# Mutating a minibinder against a DUF309 domain-containing protein

A tryptophan sat on one of the target's helices, in a site it shared with a run of acidic residues, two phenylalanines and several lysines. The target was a DUF309 domain-containing protein from the Bacteroidota/Chlorobiota group, and the binder was a 93-residue helical minibinder. All structures here were modelled, and every verdict on binding was a prediction from those models rather than a measurement.

Target sequence: MSAYTRSRLITAVNKFNEQDYFECHEILEDIWFDVHDSTKDIYQGLLHYATALYHLTGKNNIKGTFMQLEKAADKLSVFTENFQGIDIPKVLRQIKSLHKRLTKGEAPKRLPRLKIT

Starting binder: LERLLRRFEAALPPKGFEKVKALVSKLTPEQAREVLERFRATGDPVLALAALIKLRRAAGQDTEGVEKRLAAFEADGGADFDDFNEEAFEAAQ

Backbone model:
């Protein structure tokens, strides 16, 4: 992975943690357009995750949130290792936990965060 | 633009493709390409139109028509393309 792509990924994680999900999604989408190998699905899965949280926090669009979380889980489910400092299995567990809470009609008490090392 | 639209047409049932045409109606070819490429990533018209609004505001351009279009998609439930065929999209020219 190039230093340029690494820098963009770090910035996207920071935007996610600042709850700027629109900007996070834009950065991940830009990376997704540039990437043409198997890691493209990782970026798309993270992109779906940011999109889900945009819907959840913007207009409380639970249907849109639910659909995007399912897409994120589908894309990330085949990755079992750390990716560029992000623990993908941990992110998948966050997504599934949030999905489960929303299925029960519960609002999350605290929005999830991403860690990149 | 024409190739991109053919790819969407190949990937969607007729009803889904009508939504794509509605999404880009009255946009310039450049704007339509921008919206469709963003729409491709998530299948979410709301984010694609939100991005266009941001671009038009940065350029000092009117956003009212695009904002009305965004609101219409939000009222329609933020339609997702469950039937999107990625293989057909990638194969089409």
């Amino acid at each position: 992975m190039s230093a340029y792509t690494r820098s963009r990924l770090i910035t996207a994680v920071n935007k996610f943690n600042e709850q700027d999900y629109f900007e996070c999604h834009e950065i991940l989408e830009d990376i997704w357009f540039d990437v043409h190998d198997s890691t493209k699905d990782i970026y798309q899965g993270l992109l779906h995750y940011a999109t889900a949280l945009y819907h959840l926090t913007g207009k409380n669009n639970i249907k849109g949130t639910f659909m995007q979380l399912e897409k994120a889980a589908d894309k990330l489910s085949v990755f079992t290792e750390n990716f560029q400092g992000i623990d993908i299995p941990k992110v998948l567990r966050q997504i599934k936990s949030l999905h489960k809470r929303l299925t029960k009609g519960e609002a999350p008490k605290r929005l999830p965060r991403l860690k990149i090392t | 633009l024409e190739r991109l639209l053919r790819r969407f047409e190949a990937a969607l049932p007729p009803k889904g493709f009508e939504k794509v045409k509605a999404l880009v109606s009255k946009l310039t070819p450049e704007q339509a390409r921008e919206v469709l490429e963003r729409f491709r990533a998530t299948g979410d018209p709301v984010l694609a139109l939100a991005a266009l609004i941001k671009l038009r505001r940065a350029a000092g351009q009117d956003t009212e028509g695009v904002e009305k279009r965004l609101a219409a998609f939000e009222a329609d439930g933020g339609a997702d393309f469950d039937d999107f065929n990625e293989e057909a999209f990638e194969a089409a020219q």

Each variant was built on the incumbent, the best design at that point, and compared with it. Mutations always refer to the binder. They came in pairs, so neither member could take sole credit or blame.

## R38H/D44T

Our calculations indicated that R38H/D44T disfavored complex formation, and the variant had no reliable pose. Binder Arg38 had formed salt bridges with target Glu26 and Glu29, while binder Asp44 had hydrogen-bonded to target His55. Histidine is shorter than arginine and mostly neutral, and threonine lacks aspartate's carboxylate, so both interactions may have suffered.

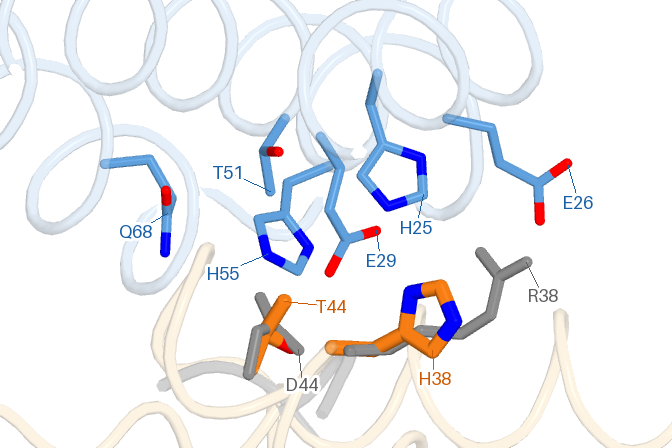
R38H/D44T with target Glu26, Glu29 and His55, showing old side chains in gray, new ones in orange and target residues in blue. Throughout, dashed lines are the polar contacts of just the one model drawn; the text follows the consensus of the predictions, so the two can differ.

## K54D/E86K

Taken as a pair, K54D/E86K appeared to disfavor predicted binding strongly, leaving the binder's placement uncertain. Binder Lys54 had paired with target Glu23 and Glu26 and lain against Phe22, and binder Glu86 had paired with target Lys75. Reversing both charges probably turned attraction into repulsion at two separate places.

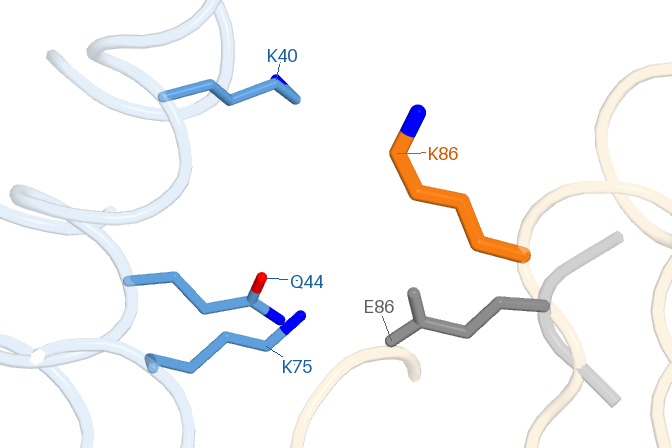
E86K near target Lys40, Gln44 and Lys75, with the variant overlaid on the earlier design's pose.

## R38W/D80N

With R38W/D80N, the binder was predicted to bind far worse, and no dependable complex emerged. Tryptophan offered bulk but no charge to target Glu26 and Glu29. Binder Asp80 had touched target Met67 and formed a salt bridge with Lys71, which neutral asparagine could not reproduce.

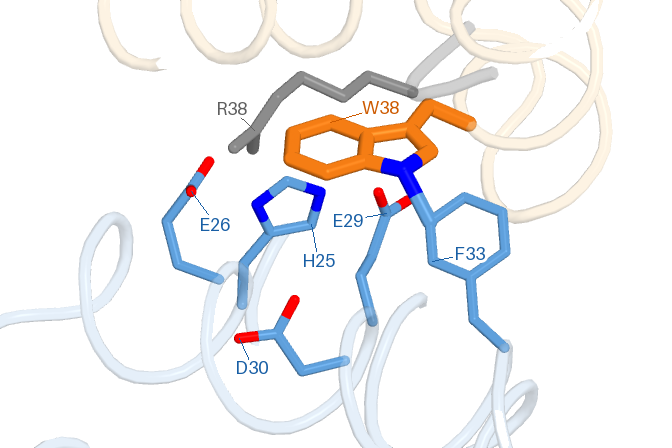
R38W beside target Glu26, Glu29, Asp30 and Phe33.

## R38K/T42Q

R38K/T42Q sent predicted binding far below the incumbent's, with no trustworthy pose. Lysine kept the charge of binder Arg38 but lacked its broad, hydrogen-bonding guanidinium group. Binder Thr42 had rested against target Leu47, its backbone hydrogen-bonded to Gln68, and the longer glutamine may have disturbed that close approach.

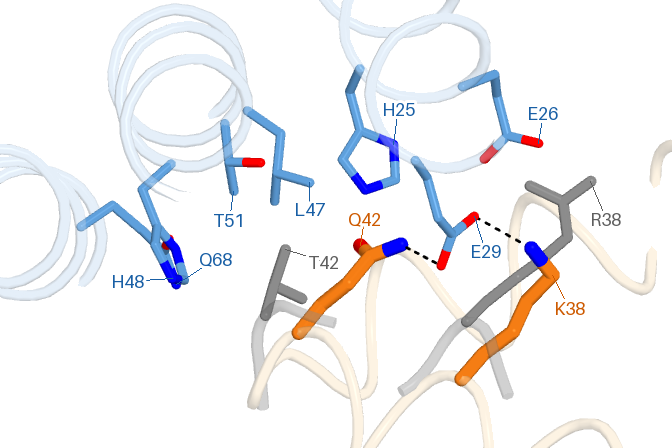
R38K/T42Q among target Glu26, Glu29, Leu47 and Gln68.

## A41V/L47A

With A41V/L47A present, the binder's hold was expected to loosen greatly, and the model did not settle on a placement. Binder Ala41 had fitted against target Glu29 and Trp32, with a backbone hydrogen bond to Gln44. Binder Leu47 had nestled among target Phe22, His25, Thr51 and Tyr54. Valine may have crowded the first spot while alanine left the second underfilled.

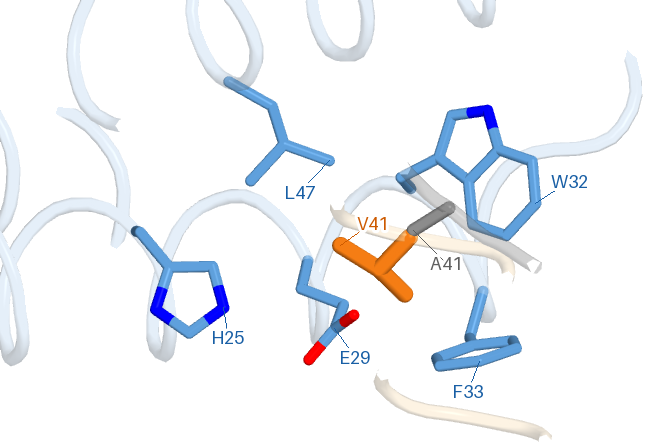
A41V near target Glu29, Trp32 and Leu47, with the variant superimposed on the earlier design's pose.

## E37S/G43S

The calculations indicated that E37S/G43S favored complex formation. Binder Glu37 had leaned on target Phe33, whereas serine only grazed Phe33 and Glu29. Binder Gly43, in a loop, had no steady partner, and its replacement brushed target Lys71. These light contacts did not explain the gain, though removing a negative charge near the target's acidic helix may have helped. This variant became the incumbent.

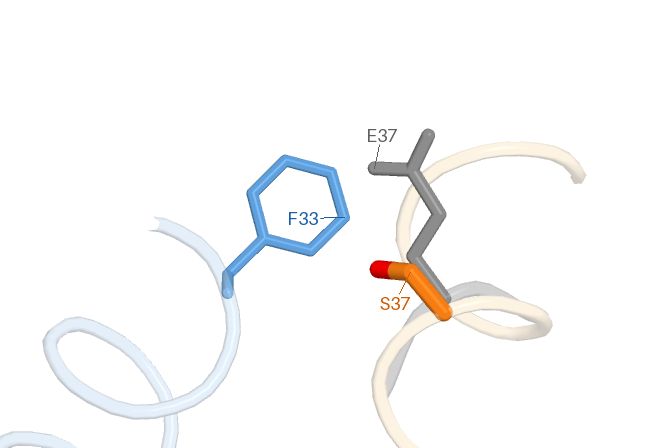
E37S next to target Phe33.

## A41L/E74W

Together, A41L/E74W appeared highly unfavorable for predicted binding and gave no credible pose. Binder Ala41 had been enclosed by target Glu29, Trp32 and Leu47, so leucine, like valine before it, was plausibly too large. Binder Glu74 had lain against target Lys59, and tryptophan removed a negative charge suited to that neighbor.

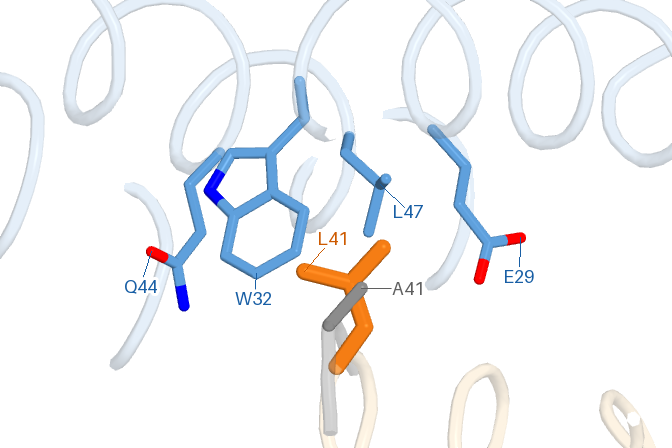
A41L amid target Glu29, Trp32, Gln44 and Leu47.

## R38M/V46I

Once R38M/V46I was made, the binder was predicted to bind much worse, and its position became unclear. Methionine is long and flexible like arginine but could not form the salt bridges to target Glu26 and Glu29. Binder Val46 had sat against target His55, where isoleucine's extra carbon may also have fitted poorly.

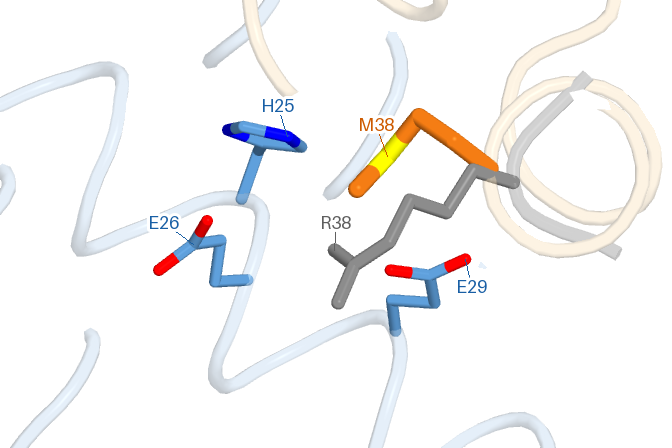
R38M facing target His25, Glu26 and Glu29.

## R38F/D44K

R38F/D44K put computed binding far beneath the incumbent's, without a convincing complex. Phenylalanine again removed the positive charge facing target Glu26 and Glu29. In the incumbent, binder Asp44 had hydrogen-bonded to both His55 and Gln68 of the target, and lysine, longer and unable to accept such bonds, was an unlikely substitute.

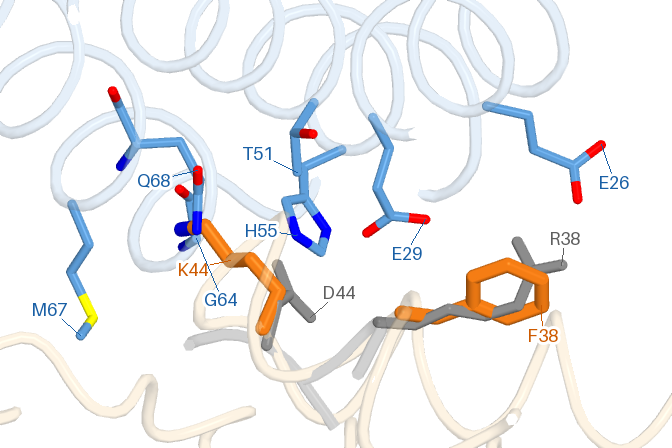
R38F/D44K with target Glu26, Glu29, His55 and Gln68, the variant overlaid on the earlier design's pose.

## L47R/F81Y

Given L47R/F81Y, the modelled hold slackened sharply and no pose could be trusted. Arginine brought a charge to the largely aromatic pocket that binder Leu47 had filled, probably at a high cost in shedding water. Binder Phe81 had only skimmed target Met67, so the contacts said little about tyrosine's added hydroxyl.

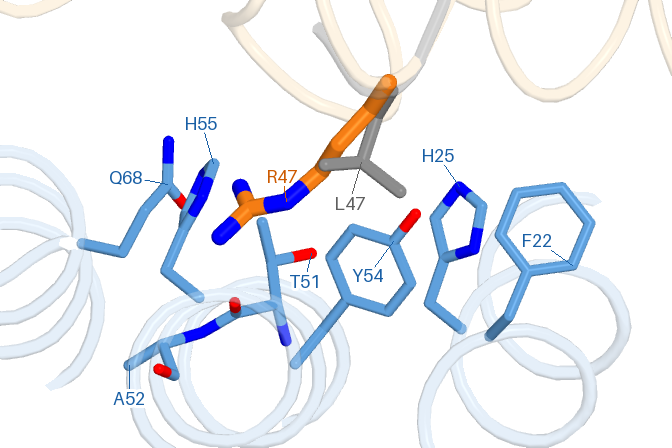
L47R among target Phe22, His25, Thr51 and Tyr54, with the variant placed on the earlier design's pose.

## T42V/A79K

Our calculations indicated that T42V/A79K strongly disfavored complex formation, leaving the docking unresolved. Binder Thr42 had bonded to target Gln68 through its backbone, which valine retains, and binder Ala79 had no regular contact. The contacts therefore did not account for the drop. Threonine's hydroxyl may have mattered, or the new lysine may have been repelled by the target's lysines.

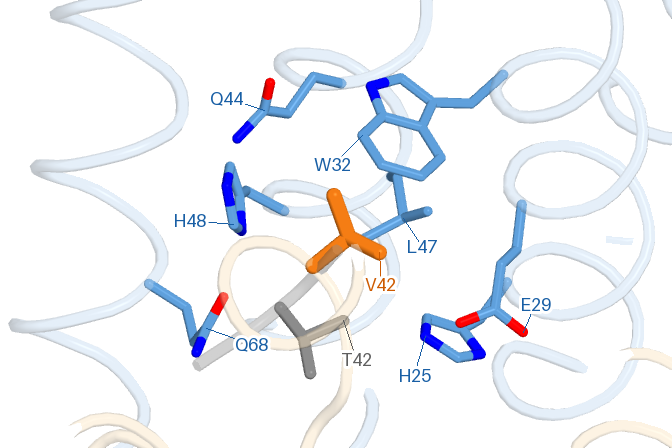
T42V near target Leu47, His48 and Gln68.

## R38Y/F81K

In combination, R38Y/F81K appeared to weaken predicted binding severely, with no well-defined pose. Tyrosine can donate a hydrogen bond but could not replace binder Arg38's charge pairing with target Glu26 and Glu29. Lysine also put a charge where binder Phe81 had made glancing, nonpolar contact with target Met67.

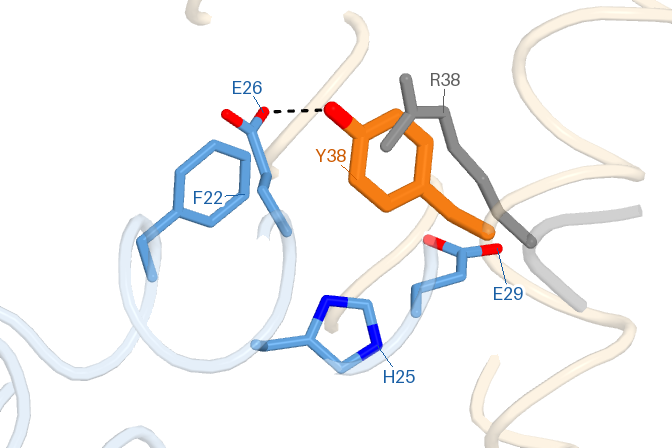
R38Y beside target Phe22, His25, Glu26 and Glu29.

## F81H/E86N

With F81H/E86N, the binder was expected to bind far worse, and it could not be placed reliably. In the incumbent, binder Phe81 and Glu86 had merely brushed target Met67 and Trp32, respectively, too little to explain the loss. Phe81 may have supported the binder's own fold, which the more polar histidine would do less well.

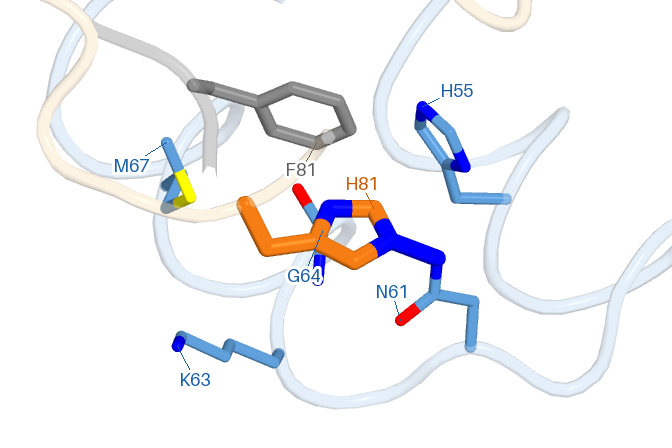
F81H near target His55, Lys63, Gly64 and Met67.

## L47M/G78F

L47M/G78F raised predicted binding above the incumbent's. Binder Met47 kept all of leucine's partners: target Phe22, His25, Thr51 and Tyr54. Binder Gly78 had scarcely reached target Asn61, but phenylalanine spread across His55, Gly64 and Met67. Glycine's lack of a side chain leaves room for a ring, so this new surface was a plausible source of the gain.

Elsewhere, binder Asp44 gained contact with target Met67, and binder Glu74 went from resting on target Lys59 to forming a salt bridge with it. Both mutations were carried forward.

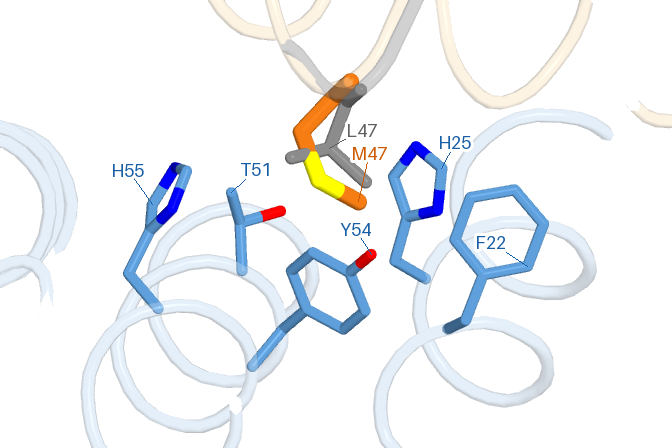
L47M among target Phe22, His25, Thr51 and Tyr54.

## A51I/E86R

With A51I/E86R in place, the predicted hold loosened greatly and the pose became uncertain. Binder Ala51 had lightly touched target Phe22 and Glu26, and isoleucine may have been too bulky and nonpolar beside that carboxylate. Arginine reversed the charge of binder Glu86, which in this incumbent had paired with target Lys75.

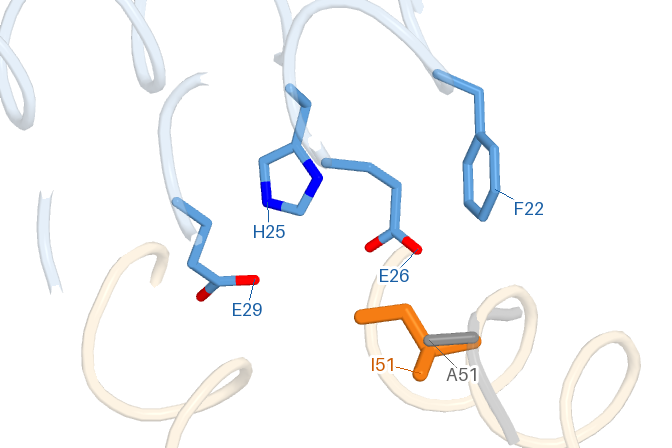
A51I near target Phe22, His25, Glu26 and Glu29.

## A51S/E90D

The calculations indicated that A51S/E90D favored complex formation. Where binder Ala51 had only grazed the target, serine made a hydrogen bond to Glu26, adding a donor with very little bulk. Binder position 90 had no steady contact as either glutamate or aspartate, so Ser51 was the likelier contributor. Binder Phe78 also traded target His55 for Lys63. This variant took over as the incumbent.

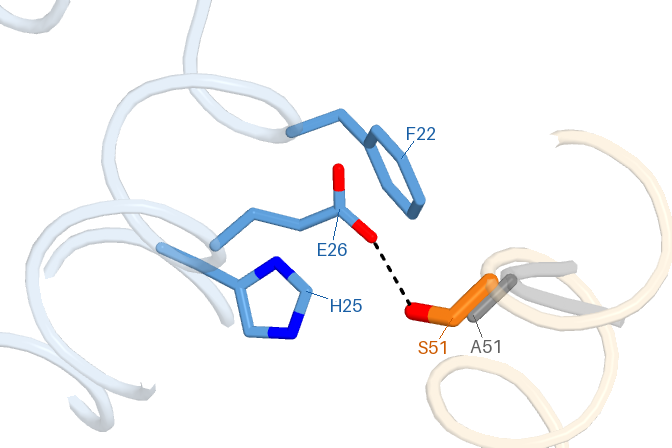
A51S beside target Phe22, His25 and Glu26.

## R38I/S51R

Taken together, R38I/S51R appeared to disfavor predicted binding strongly. Binder Arg38 had been bridging target Glu26, Glu29 and Asp30, whereas isoleucine just brushed Glu29. Binder Arg51 gave up serine's hydrogen bond but lay along Glu26 and formed salt bridges to the same acidic residues, while binder Phe78 lost target Lys63. Reaching the same partners from another helix did not compensate, which suggested that the position of the charge mattered.

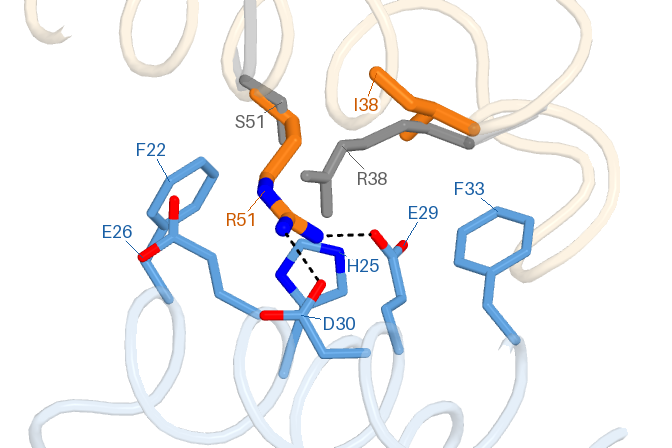
R38I/S51R with target Glu26, Glu29, Asp30 and Phe33.

## R38K/M47I

If R38K/M47I was made, the binder was predicted to bind worse. Binder Lys38 kept the salt bridges to target Glu26 and Glu29 but missed Asp30, and binder Ile47 touched the same pocket residues as methionine. Binder Ser37 lost target Phe33, and binder Ala50 lost target Phe22. Binder Lys54 gave up its bridge to target Glu26 while gaining Phe22, and binder Glu86 gained a hydrogen bond to target Gln44. These conservative mutations seemed to thin the salt-bridge network and shift the fit.

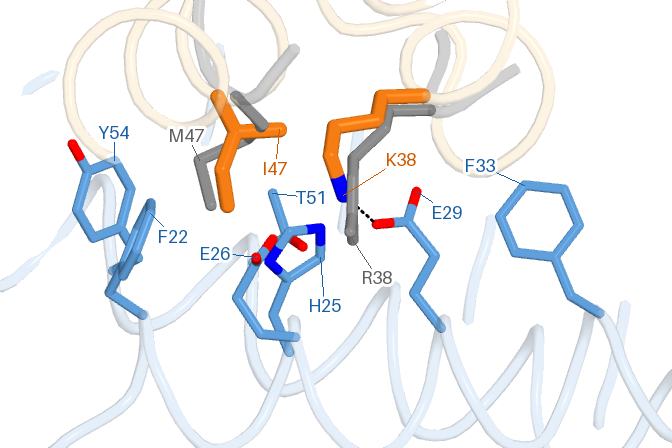
R38K/M47I with target Phe22, Glu26, Glu29, Thr51 and Tyr54.

## T42Y/S51Y

T42Y/S51Y dropped predicted binding far below the incumbent's and yielded no believable pose. Binder Thr42 had held its backbone close to target Gln68, and binder Ser51 had hydrogen-bonded to target Glu26. Tyrosine kept a hydroxyl at each position, but on a large ring that probably fitted neither space.

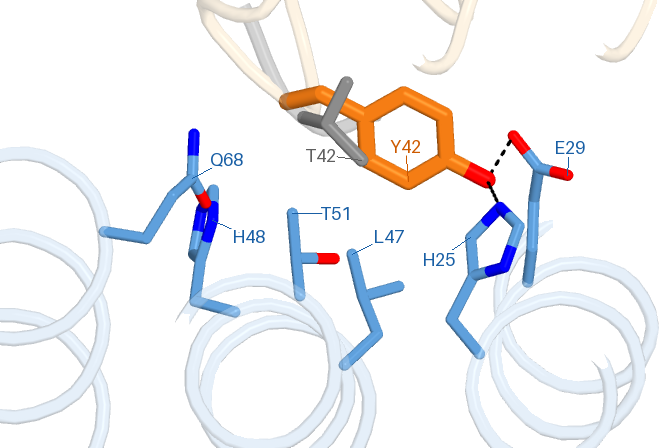
T42Y near target Leu47, His48, Thr51 and Gln68.

## The resulting design

The best design overall was E37S/G43S/L47M/A51S/G78F/E90D. It was predicted to bind far better than the starting binder, and its interface was modelled with confidence.

Final binder: LERLLRRFEAALPPKGFEKVKALVSKLTPEQAREVLSRFRATSDPVMALASLIKLRRAAGQDTEGVEKRLAAFEADGFADFDDFNEEAFDAAQ

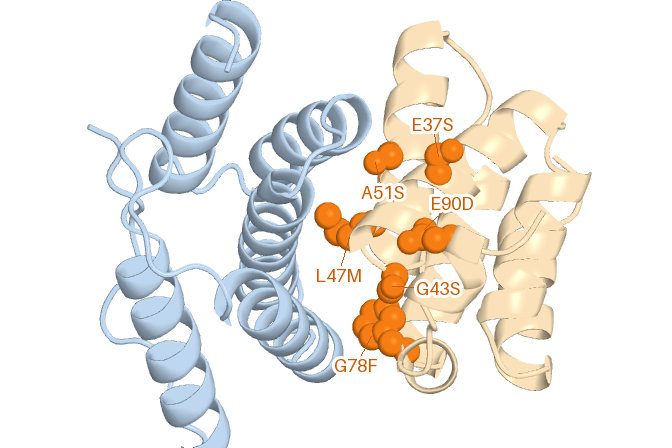
The whole final complex, with the target in pale blue, the binder in pale orange and side chains that differ from the start as orange spheres.

## What the predictions favored

The target's acidic patch of Glu23, Glu26, Glu29 and Asp30 was best met by binder Arg38 and Lys54, with a small hydrogen-bond donor, Ser51, beside them. Every variant that replaced Arg38 fared worse, even with lysine, although each carried a second mutation. Serine at binder position 37 belonged to the favored design, as did serine at 43, next to target Lys71.

The pocket of target Phe22, His25, Thr51 and Tyr54 suited an unbranched methionine or a leucine at binder position 47. The surface of target Lys63, Gly64 and Met67 accommodated an aromatic ring at binder position 78. Binder Ala41 and Thr42 supplied backbone hydrogen bonds to target Gln44 and Gln68, and binder Asp44 engaged His55 and Gln68. Acidic side chains at binder positions 74 and 86 complemented target Lys59 and Lys75.

Within the limits of paired mutations, the predictions argued against extra bulk at binder positions 41, 42 and 51, against alanine or arginine at 47, and against reversing the charge at 44, 54 or 86. They also favored keeping Thr42 and Phe81, whose apparent value the contacts did not fully explain.